The binder covers a mostly helical patch of the phage PhiH1 repressor protein, where leucine, methionine and tyrosine side chains lie among acidic residues and neighbouring loops. It is a minibinder of 69 residues and meets this surface mainly with its first helix.

Target sequence: MVERVRWMAPVDYEIMLFFDEHPILVSPRVLGANIDYDRQYVSKRCRTLSDAGLLTAVDTGLYQLTDTGRTYLEGDLDVSELEPED

Starting binder: SNPAEAYFFLRATAHKRMREGGVSAEKIEAFIEALSENRKPLEITPELVAKVARLTPEEVKAEVRRLLQ

In silico complex, binder last:
């Protein structure tokens, strides 16, 4: 069952779809240019997605999709794994 | 509703149901490729899954394009 995650912003879906379509390492600047979102906002969302385990930062501020992120895109993730523990 | 969000969940549903229905990775990839061209709503029924399993990858793309017309 594919479930929605409460804390996700609309741009987060664009970010994950980008990495699925383009299995490359990109910065928030490049990503923002490609999905038409402000670079600083994309940077904040990339960090949020990384903290949740859906993206990972590689070297000099580049990002890519994790295995967890790929699992979510493929409809197999239990979304309780993504909820923050506060 | 956000169009990217809607497409994300359509794509995830298609991927999951086709994998569970035994559709090969090559045909799933063809399905997703064609689906991504227009990102229009499409119901992923058991009948559609069974049909995709019987098609070649090129026939899958053609069928998806037809359904999204």
């Amino acid at each position: 069952m594919v479930e929605r995650v409460r804390w996700m912003a609309p741009v987060d879906y664009e970010i994950m779809l980008f990495f699925d379509e383009h299995p490359i390492l990109v910065s928030p600047r490049v990503l923002g240019a490609n999905i038409d979102y402000d670079r600083q906002y994309v940077s904040k969302r990339c960090r949020t997605l990384s903290d949740a385990g859906l993206l990972t930062a590689v070297d000099t501020g580049l990002y890519q999709l994790t295995d967890t992120g790929r699992t979510y895109l493929e409809g197999d993730l239990d979304v309780s794994e993504l909820e923050p523990e506060d | 509703s956000n169009p990217a969000e809607a497409y994300f969940f359509l794509r995830a549903t298609a991927h999951k149901r086709m994998r569970e229905g035994g559709v090969s990775a090559e045909k799933i990839e063809a399905f997703i490729e064609a689906l991504s061209e227009n990102r229009k709503p499409l119901e992923i029924t058991p009948e559609l899954v069974a049909k995709v399993a019987r098609l070649t990858p090129e026939e899958v793309k053609a069928e998806v394009r037809r359904l999204l017309q």

All structures and binding outcomes here are computer predictions, not measurements.

## Candidate 1: Asn2 to Asp, Phe8 to Met, Ala12 to Arg

In the starting binder, Asn2 grazes target Pro10, Ala12 rests on target Val2, and Phe8 lies against target Tyr13, Met16, Leu17, Tyr72 and Leu73. Together, the three mutations are predicted to stabilize the complex, and they are carried forward.

Asp2 settles onto target Pro10, and Met8 keeps the partners of Phe8. Arg12 reaches much farther than alanine: on the target, it forms a salt bridge with Glu3, hydrogen bonds to the backbone of Tyr72 and Leu77, and touches Tyr72, Leu73 and Gly75. This network may explain the gain, but no mutation can be credited alone.

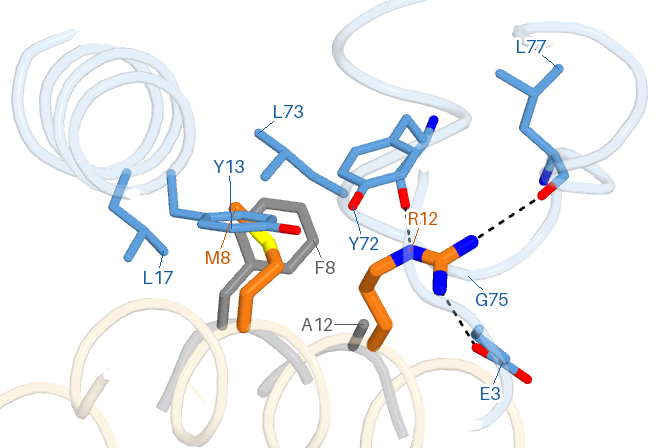
Phe8 to Met and Ala12 to Arg, with old side chains gray, new ones orange and target residues blue, including Glu3, Tyr13, Tyr72 and Leu73. Dashes in these pictures mark polar contacts in a single prediction; a bond that most other predictions lack is treated as absent in the text.

## Candidate 2: Arg19 to Asn

Binder Arg19 pairs with target Asp76 and hydrogen bonds to the backbone of target Glu74. With asparagine here, predicted binding is impaired, so arginine stays.

Asn19 only brushes Asp76. It is probably too short to replace arginine, and it offers these acidic residues no positive charge.

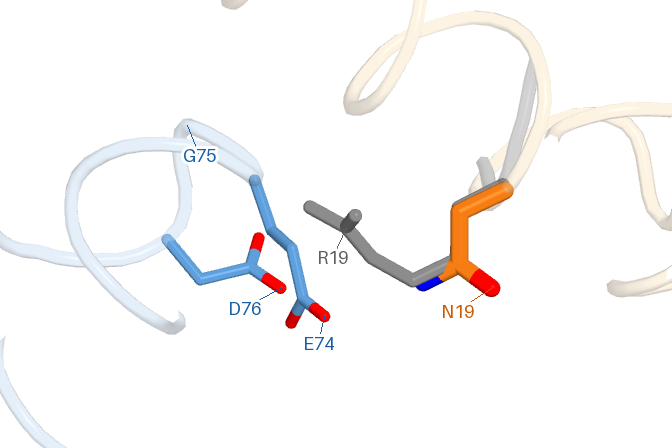
Arg19 to Asn, beside target Glu74, Gly75 and Asp76.

## Candidate 3: His15 to Arg

Binder His15 rests against target Glu74. For the arginine variant, predicted affinity falls sharply relative to the best design so far, and histidine is kept.

A positive charge near a glutamate looks attractive, but the variant cannot be placed reliably on the target, so there are no contacts to explain the loss.

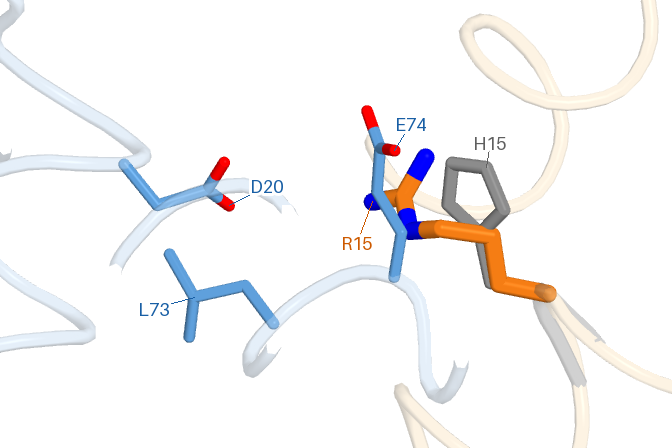
His15 to Arg, overlaid on the earlier pose near target Asp20, Leu73 and Glu74.

## Candidate 4: Met8 to Leu

Binder Met8 sits among target Tyr13, Met16, Leu17, Tyr72 and Leu73. The expected effect of leucine is that binding gets much weaker, so Met8 remains.

Leu8 loses Met16 and Leu17, and binder Arg12 loses its bonds to target Glu3 and Leu77. Both side chains are hydrophobic, which suggests that shape matters: branched leucine may not reach where flexible methionine does.

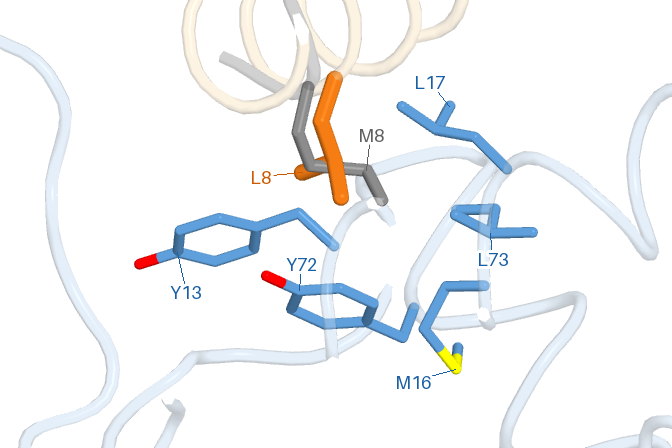
Met8 to Leu, among target Tyr13, Met16, Leu17, Tyr72 and Leu73.

## Candidate 5: Tyr7 to Ile

Binder Tyr7 leans on target Leu17. Isoleucine leaves the modelled hold on the target far looser and is discarded.

No dependable bound arrangement emerges. One possibility is that the broad ring covers Leu17 in a way that a short, branched side chain cannot.

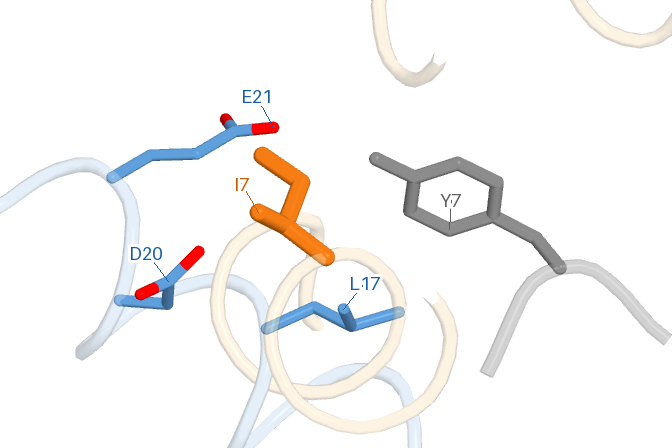
Tyr7 to Ile, overlaid on the earlier pose near target Leu17, Asp20 and Glu21.

## Candidate 6: Arg11 to Met

Binder Arg11 forms a salt bridge with target Asp20, and it touches target Leu73 and hydrogen bonds to its backbone. Methionine is predicted to destabilize the complex greatly, so Arg11 is retained.

The variant's position is uncertain. Methionine offers a long nonpolar chain but can replace neither polar bond, a likely reason for the loss.

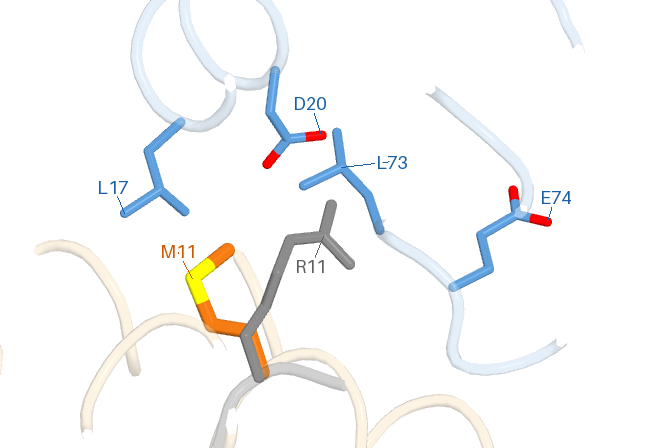
Arg11 to Met, overlaid on the earlier pose near target Leu17, Asp20, Leu73 and Glu74.

## Candidate 7: Ala25 to Asp

Ala25, in the binder's second helix, has no lasting contact with the target. With aspartate, computed binding is improved, and this becomes the best design so far.

Asp25 makes no steady contact either, and binder Asp2 slips off target Pro10, so the contacts do not explain the gain.

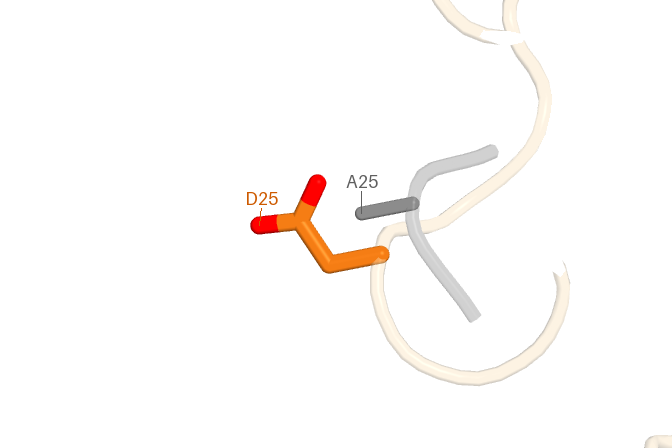
Ala25 to Asp, with no target residue close enough to draw.

## Candidate 8: Glu5 to Phe

Binder Glu5 forms a salt bridge with target Arg4 and hydrogen bonds to target Tyr13 while lying against it. For the phenylalanine variant, predicted affinity drops steeply, and the mutation is set aside.

The binder finds no convincing placement. A phenyl ring could touch Tyr13, but the missing carboxylate probably matters more.

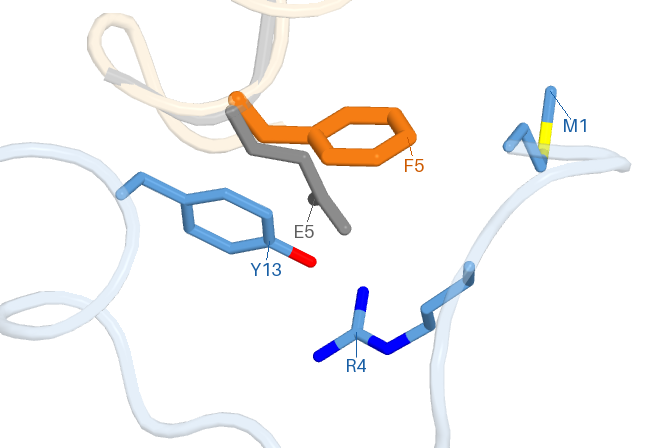
Glu5 to Phe, overlaid on the earlier pose near target Met1, Arg4 and Tyr13.

## Candidate 9: Arg17 to Leu

Arg17 lies in the binder's first helix but does not steadily touch the target. The expected effect of leucine is much weaker binding, so arginine stays.

Leu17 also has no steady partner, while binder Arg11 loses its contacts with target Leu73. That small shift does not clearly account for so large a loss.

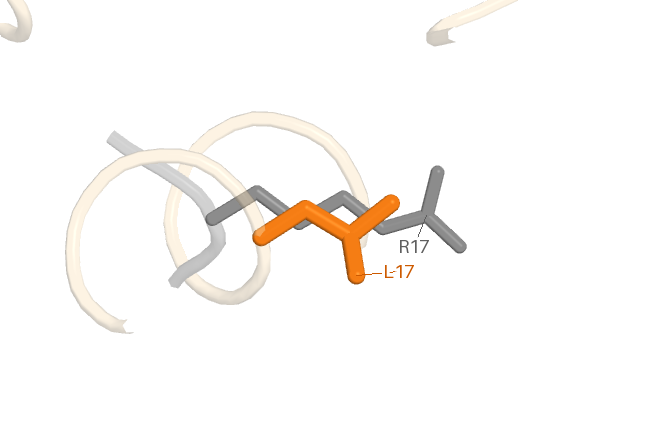
Arg17 to Leu, with no target residue near enough to show.

## Candidate 10: Glu29 to Lys

Glu29, in the binder's second helix, has no persistent target contact. Reversing its charge leaves the predicted hold tighter, and Lys29 joins the best design so far.

Lys29 has no steady partner either. Binder Glu5 now nestles against target Arg4, while binder Arg11 lets go of target Leu73, so those Leu73 contacts appear dispensable. Added positive charge might suit the acidic target from a distance, though the gain with Asp25 argues against a simple rule of net charge.

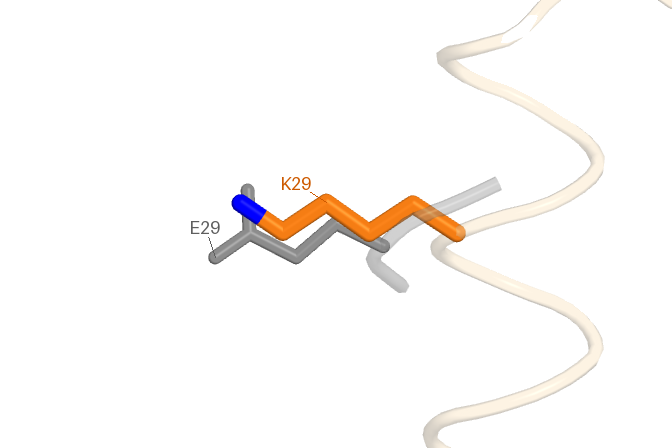
Glu29 to Lys, with no target residue within drawing range.

## Candidate 11: Asp2 to Trp, Met8 to Trp, Arg11 to Asn

In the best design so far, Asp2 touches target Pro10, Met8 contacts target Tyr13, Leu17, Tyr72 and Leu73, and Arg11 lies on target Leu17 and pairs with target Asp20. The combination is predicted to destabilize the complex severely, and none of it is kept.

No trustworthy structure of the complex results. Tryptophan may crowd the hydrophobic patch, and asparagine cannot form the salt bridge, but the effects cannot be separated.

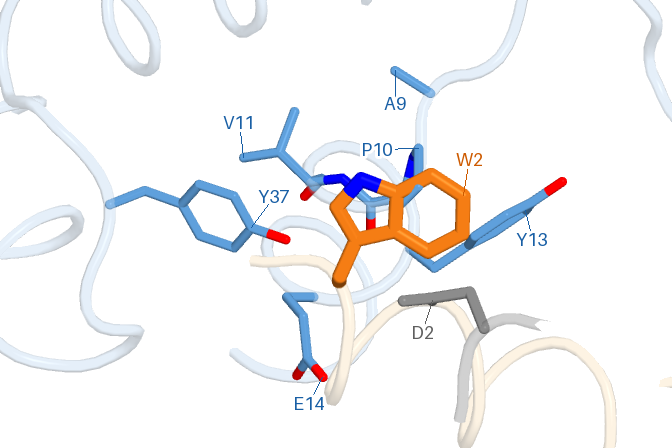
Asp2 to Trp, overlaid on the earlier pose near target residues including Pro10, Tyr13 and Glu14.

## Candidate 12: Phe9 to Val, Arg12 to Ser, Arg39 to Trp

Binder Phe9 rests on target Val2. Binder Arg12 touches target Val2, Tyr72, Leu73 and Gly75 and bonds to the target backbone at Glu3 and Tyr72. Arg39, in a binder loop, pairs with target Glu14 and Glu21. Under these mutations, modelled binding is heavily impaired, and all three are dropped.

The binding arrangement is unresolved. Shortening two side chains and removing two positive charges plausibly strips away packing and polar bonds, though each mutation's share is unknown.

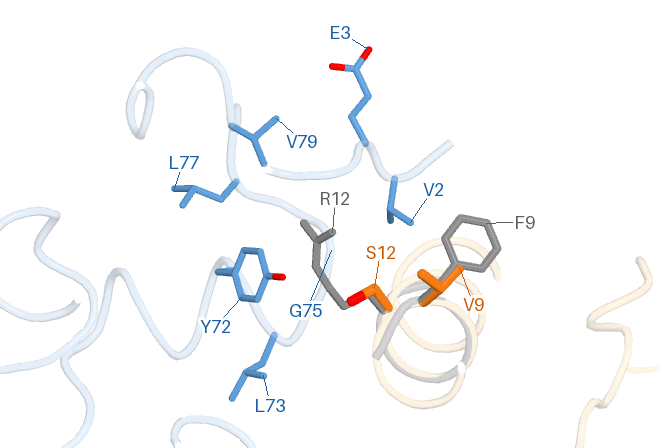
Arg12 to Ser and Phe9 to Val, overlaid on the earlier pose near target residues including Val2, Glu3 and Tyr72.

## Candidate 13: Glu5 to Ile

Binder Glu5 lies against target Arg4 and Tyr13, with a salt bridge to the first and a hydrogen bond to the second. For the isoleucine variant, computed affinity falls a long way, so glutamate remains.

This variant cannot be positioned with confidence. Like phenylalanine, isoleucine can make neither polar bond, which suggests a shared cause.

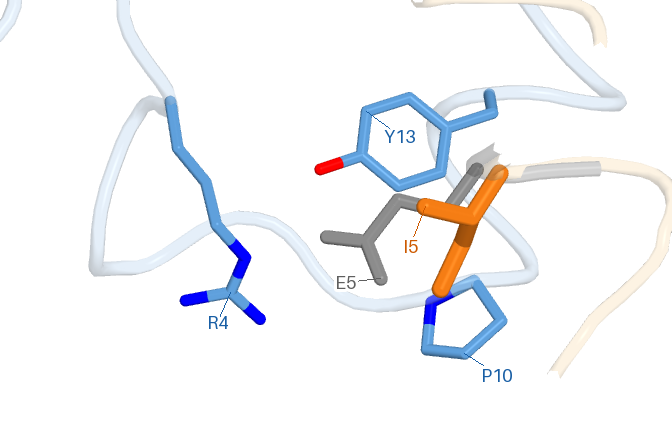
Glu5 to Ile, overlaid on the earlier pose near target Arg4, Pro10 and Tyr13.

## Candidate 14: Ala4 to Asn, Glu5 to Leu, Arg39 to Tyr

Binder Ala4 fits against target Tyr13 and Glu14, binder Glu5 bonds to target Arg4 and Tyr13, and binder Arg39 bridges target Glu14 and Glu21. The expected effect of replacing all three is far weaker binding, and the candidate is discarded.

Its contacts are too uncertain to read. Removing the charges behind those salt bridges is a plausible cause, and Asn4 cannot be judged separately.

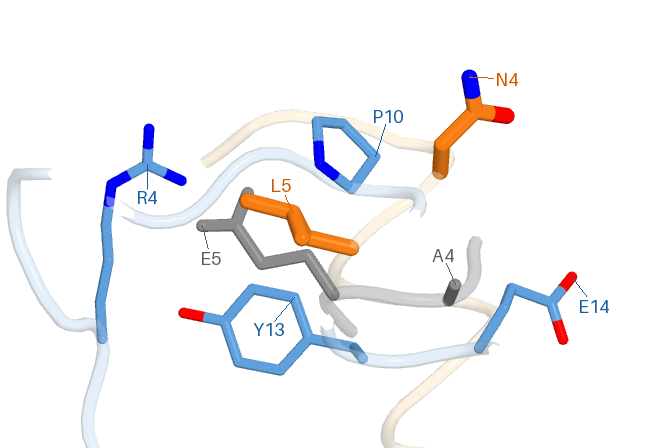
Glu5 to Leu and Ala4 to Asn, beside target Arg4, Pro10, Tyr13 and Glu14.

## Candidate 15: Glu5 to Phe

Phenylalanine again replaces Glu5, the partner of target Arg4 and Tyr13, now in a binder carrying Lys29. It leaves the predicted hold much looser than in the best design so far and is not adopted.

This time contacts can be read: Phe5 presses on target Glu3, Arg4 and Tyr13, without the salt bridge or hydrogen bond. Binder Arg12 gains a salt bridge to Glu3 but loses its backbone bond there and its contact with target Val2. Packing alone seems a poor substitute for glutamate's polar bonds.

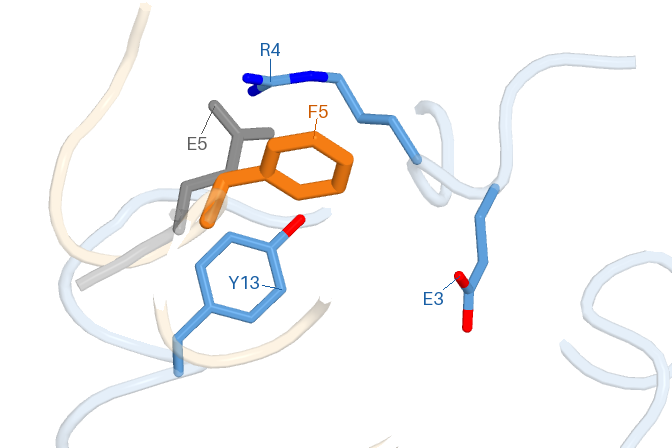
Glu5 to Phe, beside target Glu3, Arg4 and Tyr13.

## Candidate 16: His15 to Lys

Binder His15 lies against target Glu74. Lysine is predicted to destabilize the complex, so histidine stays.

Lys15 keeps that contact and adds salt bridges to target Asp20 and Glu74, yet binder Arg12 loses its contact with target Val2 and its bond to the backbone of target Glu3. New salt bridges do not guarantee a gain. Since arginine also fares worse, compact histidine may fit this site better than a long, charged chain.

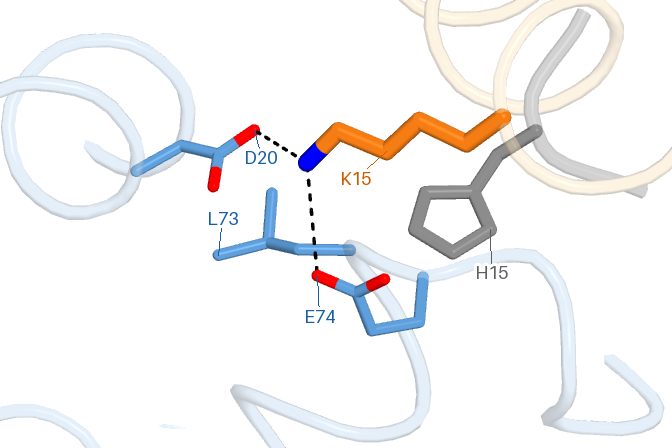
His15 to Lys, beside target Asp20, Leu73 and Glu74.

## The resulting design and what the target wants

The best design overall is candidate 10, which is predicted to bind far better than the start, with a confidently modelled interface. It carries Asn2 to Asp, Phe8 to Met, Ala12 to Arg, Ala25 to Asp and Glu29 to Lys.

Final binder: SDPAEAYMFLRRTAHKRMREGGVSDEKIKAFIEALSENRKPLEITPELVAKVARLTPEEVKAEVRRLLQ

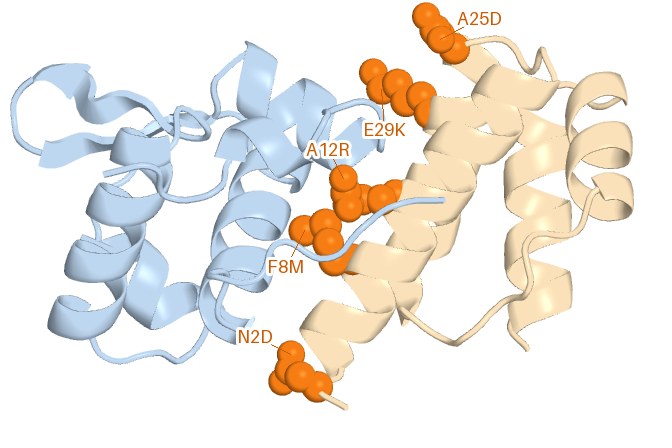
The whole final complex, with the target pale blue, the binder pale orange and side chains that differ from the start as orange spheres.

The predictions favor a binder helix with a well-fitted hydrophobic centre: flexible Met8 among target Tyr13, Leu17, Tyr72 and Leu73, and aromatic Tyr7 on target Leu17. Binder Ala4 and Phe9 add packing, though neither is tested alone.

Around that centre, they favor matched polar partners: binder Glu5 for target Arg4 and Tyr13, Arg11 for target Asp20, and Arg19 for target Asp76. Binder Arg12, which bonds to the target backbone, and Arg39, which pairs with target Glu14 and Glu21, are supported only by combined mutations. Away from the interface, binder Asp25, Lys29 and the original Arg17 are favored for reasons the contacts leave open.

On the binder, the predictions argue against hydrophobic residues at position 5, isoleucine at 7, leucine at 8 or 17, neutral replacements for the interface arginines, and lysine or arginine in place of His15.